Reading an antibody interface on an acyl-CoA thioesterase

The surface this antibody covers runs from a patch of strands, across neighbouring loops, to a helix, and it mixes hydrophobic side chains with charged ones. It belongs to an acyl-CoA thioesterase from Nocardioides massiliensis. The binder is an Fv, made of the variable domains of a heavy chain (HC) and a light chain (LC).

The target sequence: MIDVDLVQIHFASYFRWMDLAYSRLLADLGHPLPAILADGRGTPVVDAQCTYLSPVGLGDVVDVCSRVERHGRSSYIVRHDFEHAGRAVATGQVTHVWAVLDGSGAMSEPVPDWIAAAAHSTGAGVRA

The starting design: VH: EVQLQQSGPELVKPGASVKISCKASGYTFTNLEMNWMKQSPEKSLEWIGEIIELFGFITDNQKFKAKATLTVDKSSSTAYMQLKSLTSEDSAVYYCARGILDYWGQGTSVTVSS VL: DIVLTQSPASLAVSLGQRATISCRASESYGEYPSLYFQWYQQKPGQPPKVLIYAGDRLESGVPARFSGSGSGTDFSLNIHPVEEDDIAMYFCQQDNPEGMTFGGGTKLEIK

Predicted starting complex, target first:
Amino acid sequence: MIDVDLVQIHFASYFRWMDLAYSRLLADLGHPLPAILADGRGTPVVDAQCTYLSPVGLGDVVDVCSRVERHGRSSYIVRHDFEHAGRAVATGQVTHVWAVLDGSGAMSEPVPDWIAAAAHSTGAGVRA
Amino acid sequence: EVQLQQSGPELVKPGASVKISCKASGYTFTNLEMNWMKQSPEKSLEWIGEIIELFGFITDNQKFKAKATLTVDKSSSTAYMQLKSLTSEDSAVYYCARGILDYWGQGTSVTVSS
Amino acid sequence: DIVLTQSPASLAVSLGQRATISCRASESYGEYPSLYFQWYQQKPGQPPKVLIYAGDRLESGVPARFSGSGSGTDFSLNIHPVEEDDIAMYFCQQDNPEGMTFGGGTKLEIK
């Protein structure tokens, strides 16, 4: 069941959009999620937040731009900027962990080069 | 303001245990990595381990595996490190720092003396 | 075990001059090893503060007179021009599969 307010989109829709945008980001970086999982790795979410700037209605087209903003040893933040008709309508951040999955559980390990490189390709430290 | 507030100094005897707290404020305490470091009196820094509560991810430096136990209480936004079977070699300042490495606690001095 | 060797252990530099601190890792990690290196400043009685991450990226709020460089297993922190506020301990750090490894530290003083 989709939970929609009478005058605006349900706030949870942005989290679904961030999840979809993340999957697209990984594929665009050349590392789609199914391939990551087949290699015995995962990217579990450990934090997600969204700030709503302007309301949008049903049927409005919302564009999202997503990027790796920053990383720690094993964690990284993906930022999502949402736009409607050229106006910022929301921003979101999702924190992921790079994890090795084996038969006994999961362990974090350093982010791979291509995540770390993605964080630096936009001058992320300057934009923060 | 983001802050990591650690518990106060500990003066203890050999063989005892201590539990150091690290309370986060000024941001949503989430399942970001919480790291723990030891700084000896000679100023060398050693990583003890990290904990990510939501999925039970704990990565320990093998040197500290039998010494330190890391836990998190999300309801109080507090991470804990318990040090056991203390010796004089455990006398140090202990720091927590979040996993993006941008904020460190103020440090907790532990002194083990007979 | 991975070891970071920092040199020198102590450095005295005149105001306005250049200070250079070196860090060598016993092993590199990743295809682009600089991505896994950080530099920290620690003043007496304070926790460490990150200056440089990913080898050469300046942390927000850090003066541009700090810079990082290096590749493979050899990395450097540069401070130019050195100011009185720069009197501190400096540490390098590498992210690796064993966790986080720190260098032994370098004390910077003004002569």

Every structure here is a computer prediction, and every outcome is computed from the modelled interface rather than measured. Binder residues carry HC or LC and are numbered sequentially along each chain, not by an antibody scheme. Residues without a prefix are the target's. Each step mutates the current lead, the best design so far, and is compared with it.

1. Does LC G30S help or hurt? It is predicted to hurt badly. LC G30, in CDR-L1, only grazes D113 on the target's helix, yet with serine there the complex can no longer be modelled with confidence. Glycine allows backbone angles that other residues resist, so it may shape the loop from which LC E31 and LC Y32 hydrogen-bond to D113. The starting design remains the lead.

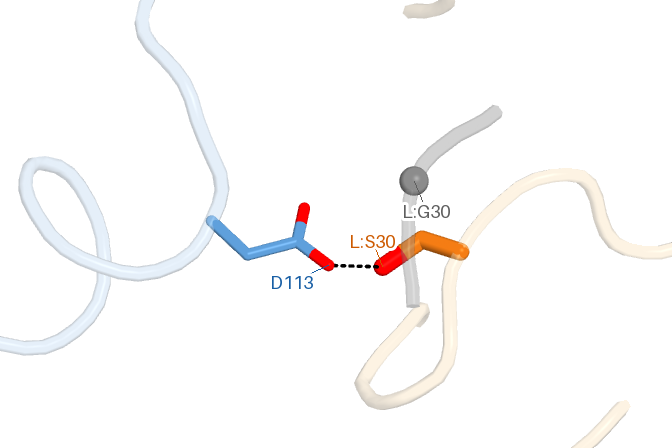
LC G30S beside target D113, with the old side chain in gray, the new one in orange and target residues in blue. Each close-up shows one of several predicted models, with close polar atoms joined by dashes; the discussion ignores those that don't recur across predictions.

2. Is complex formation favoured or disfavoured by LC R57I + D95S? Disfavoured, the prediction says. In CDR-L2, LC R57 lies against H120 and hydrogen-bonds to its backbone. Isoleucine keeps the contact but has no side-chain donor for the bond. In CDR-L3, LC D95 rests against R73, which serine hardly reaches, and the swap removes a negative charge from beside that arginine. Elsewhere, contacts with P44 and P110 and a hydrogen bond to D113 disappear. Either mutation could be responsible, and neither is kept.

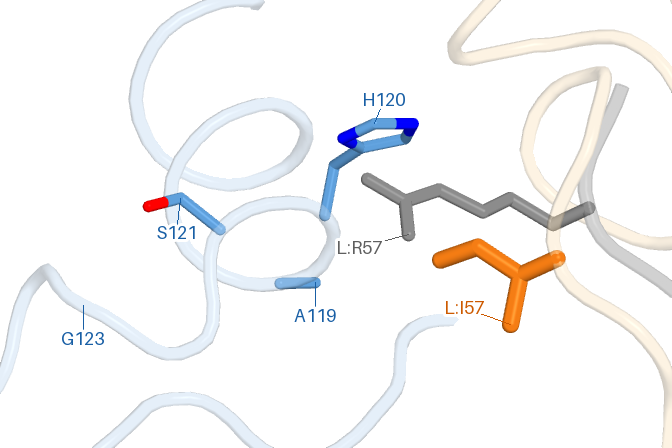
LC R57I with target A119, H120, S121 and G123.

3. Would you call LC N96G beneficial, detrimental or neutral? Detrimental, by the computed result. LC N96 in CDR-L3 hydrogen-bonds to R73 through its backbone, so you might think its side chain dispensable. But the glycine variant has no reliable docked position. Perhaps the added flexibility unsettles the loop that presents that backbone. The asparagine stays.

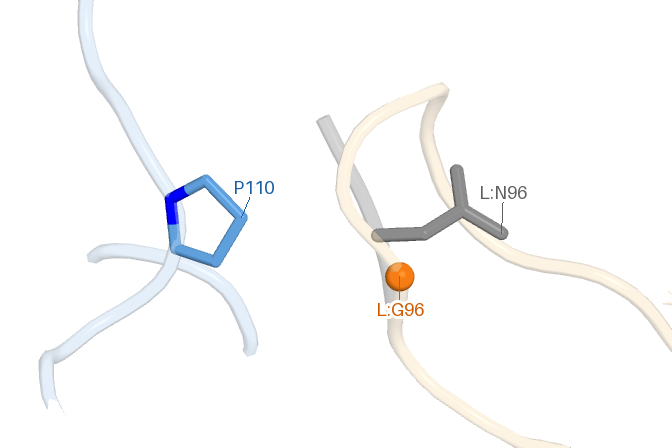
LC N96G near target P110.

4. Does LC G99W reduce the binder's affinity for the target? Yes, predicted affinity falls sharply. LC G99 is another CDR-L3 residue whose backbone hydrogen-bonds to R73. With tryptophan, no convincing arrangement of the complex emerges. A backbone approaching this closely may leave no room for a large ring, so the lead keeps its glycine.

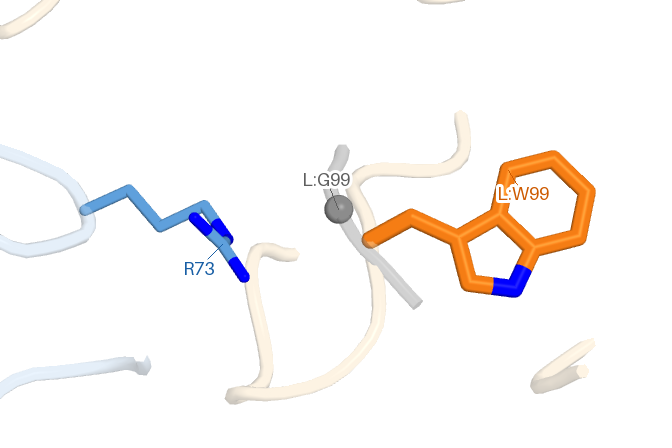
LC G99W near target R73, with the variant laid onto the earlier design's pose.

5. Does LC R57I + E98D help or hurt? Neither, in the prediction. Isoleucine again touches H120 without the arginine's hydrogen bond, and HC F55 loses contact with V45. Position LC 98, in CDR-L3, makes no lasting target contact with either acidic side chain. Now think back to step 2: since LC R57I is tolerated here, suspicion shifts to LC D95S, although neither was tested alone. The lead is unchanged.

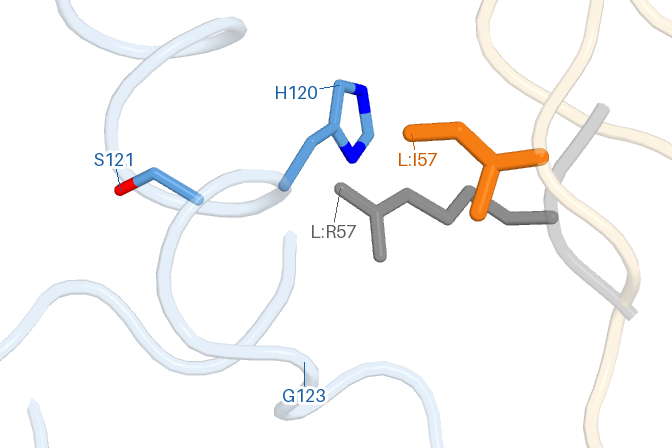
LC R57I with target H120, S121 and G123.

6. Does LC P97Q favour or disfavour the complex? It is predicted to disfavour it strongly. LC P97 just brushes R73 and P110, yet glutamine leaves the binder's placement uncertain. Proline's ring restricts the backbone, and here it probably sets the CDR-L3 turn between LC N96 and LC G99, which both bond to R73. The mutation is dropped.

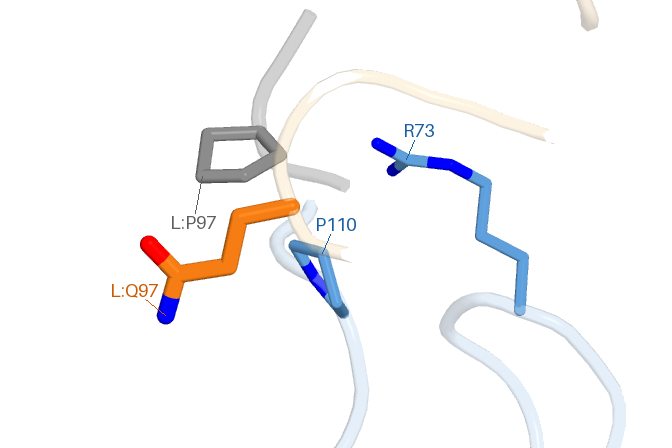
LC P97Q with target R73 and P110.

7. Is HC N31G + LC N96K beneficial, detrimental or neutral? The pair is computed to be detrimental. HC N31 in CDR-H1 has no consistent target contact, and glycine there only skims V46. Lysine at LC 96 preserves the backbone bond to R73, though it brings a positive charge near that arginine. The light chain gains contacts with H71 and A116, but LC Y32 no longer leans on D113, HC F55 leaves V45 and HC F57 leaves P44. We cannot divide the blame, and both mutations are discarded.

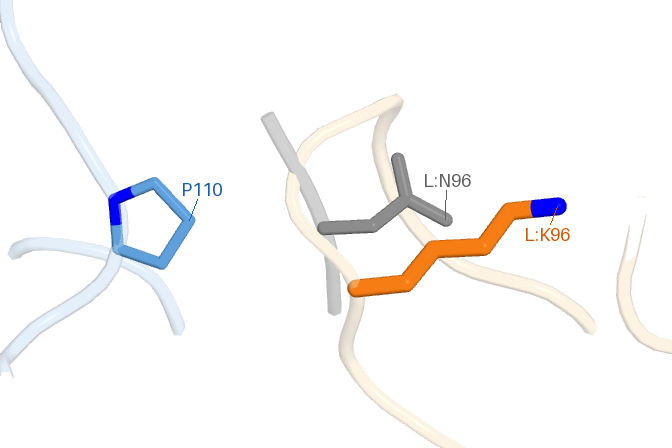
LC N96K near target P110.

8. Does LC P97Y lower affinity? Yes, the model points to a large drop. An aromatic ring might seem a good partner for R73 or P110, which the proline touches only lightly, but no dependable complex is found. Glutamine and tyrosine are quite different and fare alike, which suggests that losing proline's backbone constraint is what matters. The proline stays.

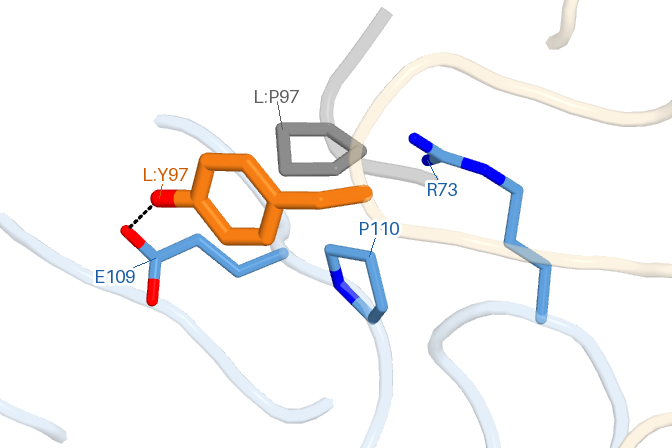
LC P97Y with target R73, E109 and P110.

9. Does LC Y32H + R57H help or hurt? It hurts, according to the prediction. Histidine at LC 32 keeps the backbone bond to D113 and trades tyrosine's packing for a further hydrogen bond. Histidine at LC 57 still meets H120 but no longer bonds to its backbone. HC N31 gains a bond to T95, while the salt bridge from LC E59 to R70, the bond from LC G99 to R73 and the contact of HC F55 with V45 all vanish. Those losses may outweigh the new bonds, and we keep neither mutation.

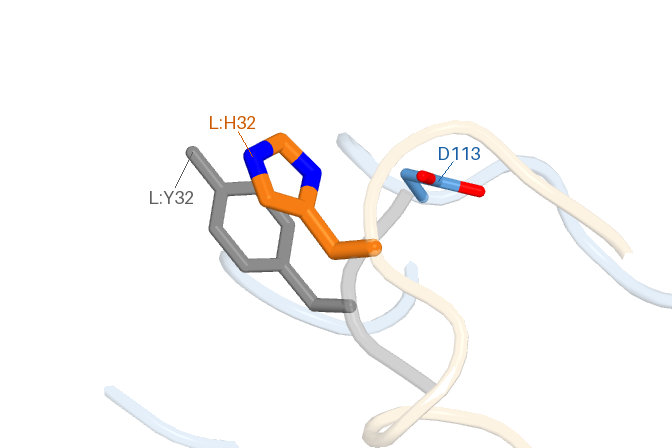
LC Y32H beside target D113.

10. Is complex formation favoured or disfavoured by LC G99L? Heavily disfavoured, as modelled. Where glycine offers its backbone to R73, leucine, like tryptophan, gives no trustworthy binding geometry. The position seems to need either the space glycine leaves or the backbone shape it allows. The starting design still leads.

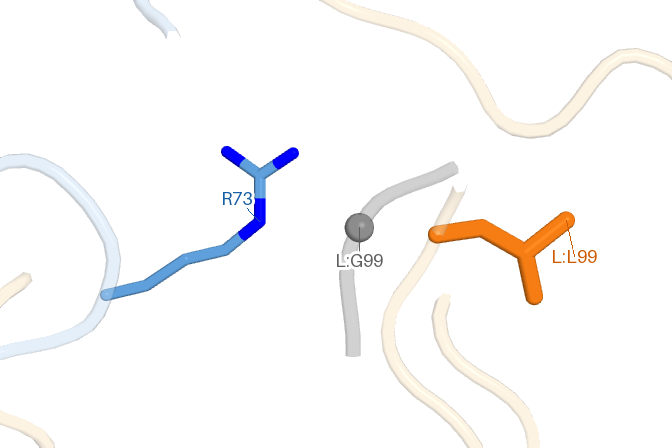
LC G99L beside target R73.

11. Which label fits HC F55L + F57I: beneficial, detrimental or neutral? Beneficial, in the prediction. Both positions lie in CDR-H2, facing a largely hydrophobic patch. HC F55 covers P44, V45 and V46, whereas leucine gives up V45 and reaches V97. HC F57 touches P44, A99 and A106, whereas isoleucine settles along the strand at A106, M107 and S108. New contacts also form from HC L32 to D47, LC L35 to H71 and LC Y53 to R70. Smaller, branched side chains may let the whole Fv sit more snugly, though the credit belongs to the pair. This becomes the current lead.

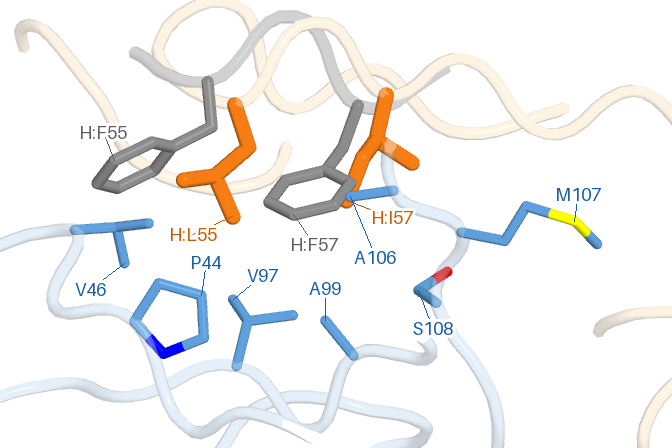
HC F55L + F57I with target P44, V46, V97, A99, A106, M107 and S108.

12. Does HC G99Q reduce affinity? No, predicted affinity rises. This glycine is in CDR-H3, where it makes only glancing contact with G72 and S75. Glutamine extends to rest against S75, plausibly filling spare room with a polar side chain suited to a serine neighbour. Unlike the light-chain glycines we have tried, this one accepts a side chain. The mutation joins the lead.

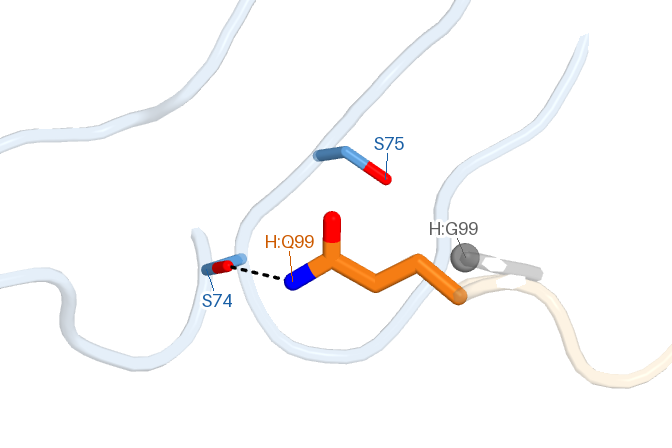
HC G99Q with target S74 and S75.

13. Does HC I57M help or hurt? It is expected to hurt. In the current lead, HC I57 sits against A106 and M107. Methionine keeps both and adds S108, while LC R57 gains a hydrogen bond to the backbone of G123. The contacts therefore do not explain the result, although a flexible methionine may cost more to hold still than a compact isoleucine. The isoleucine stays.

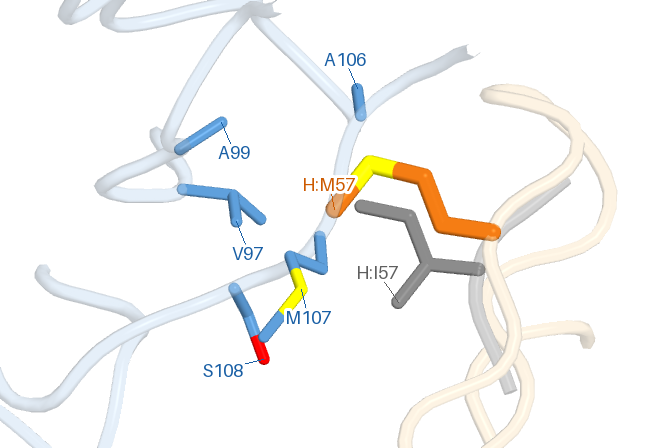
HC I57M with target V97, A99, A106, M107 and S108.

14. Does HC L54A + LC E98D favour or disfavour the complex? Neither; predicted formation is about the same. HC L54 in CDR-H2 touches V46, and alanine is too short to keep that contact. LC 98 stays clear of the target as before. LC P97 draws closer to P110, while LC R57 loses A124. The leucine's contact seems dispensable or compensated, and the lead stands.

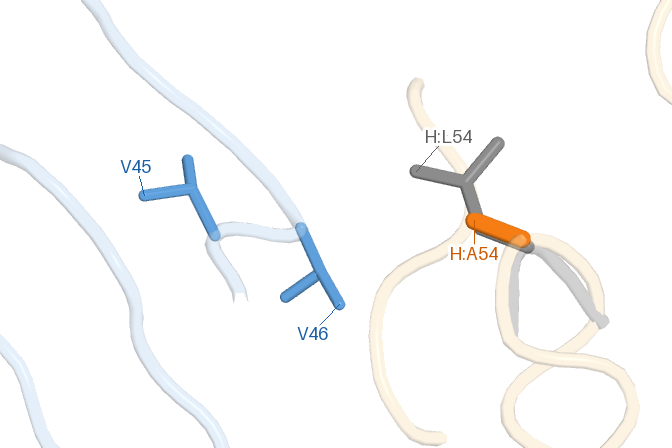
HC L54A with target V45 and V46.

The best design overall is the one from step 12, carrying HC F55L + F57I + G99Q with the light chain unchanged. It is predicted to be far better than the start, and its modelled interface is moderately confident.

Its sequence: VH: EVQLQQSGPELVKPGASVKISCKASGYTFTNLEMNWMKQSPEKSLEWIGEIIELLGIITDNQKFKAKATLTVDKSSSTAYMQLKSLTSEDSAVYYCARQILDYWGQGTSVTVSS VL: DIVLTQSPASLAVSLGQRATISCRASESYGEYPSLYFQWYQQKPGQPPKVLIYAGDRLESGVPARFSGSGSGTDFSLNIHPVEEDDIAMYFCQQDNPEGMTFGGGTKLEIK

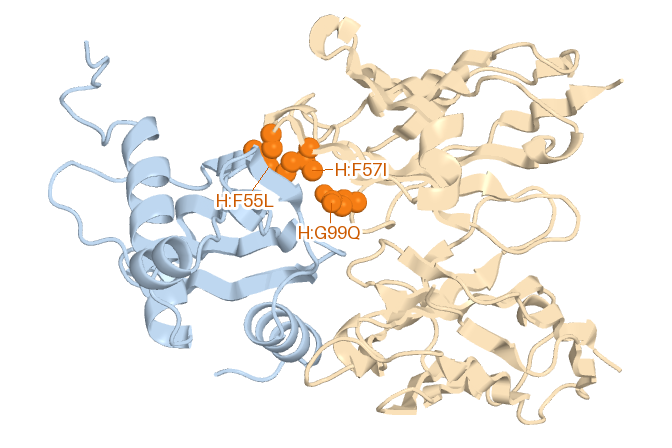
The whole final complex, with the target in pale blue, the binder in pale orange and the side chains that differ from the start as orange spheres.

So what does this target want from a binder? Over P44, V46, V97, A106 and M107, the predictions favour compact hydrophobic side chains: leucine at HC 55 together with isoleucine at HC 57, rather than two phenylalanines or a methionine at HC 57. Beside S75 they favour glutamine over glycine at HC 99.

The target's arginines are met by acidic partners and backbone bonds. LC E59 pairs with R70 and HC E50 with R73, while LC D95 lies alongside R73 and the backbones of LC N96, P97 and G99 hydrogen-bond to it. On the helix, LC Y36 bonds to D113, LC L35 covers A116, A117 and H120, and LC D56 and R57 bond to H120. There appears to be some latitude at HC 54, LC 57 and LC 98, though each was changed only in combination.

Above all, the predictions favour leaving LC G30, P97 and G99 alone and avoiding glycine at LC 96. These residues offer the target little side-chain surface, but they probably hold the loops in the shape it needs.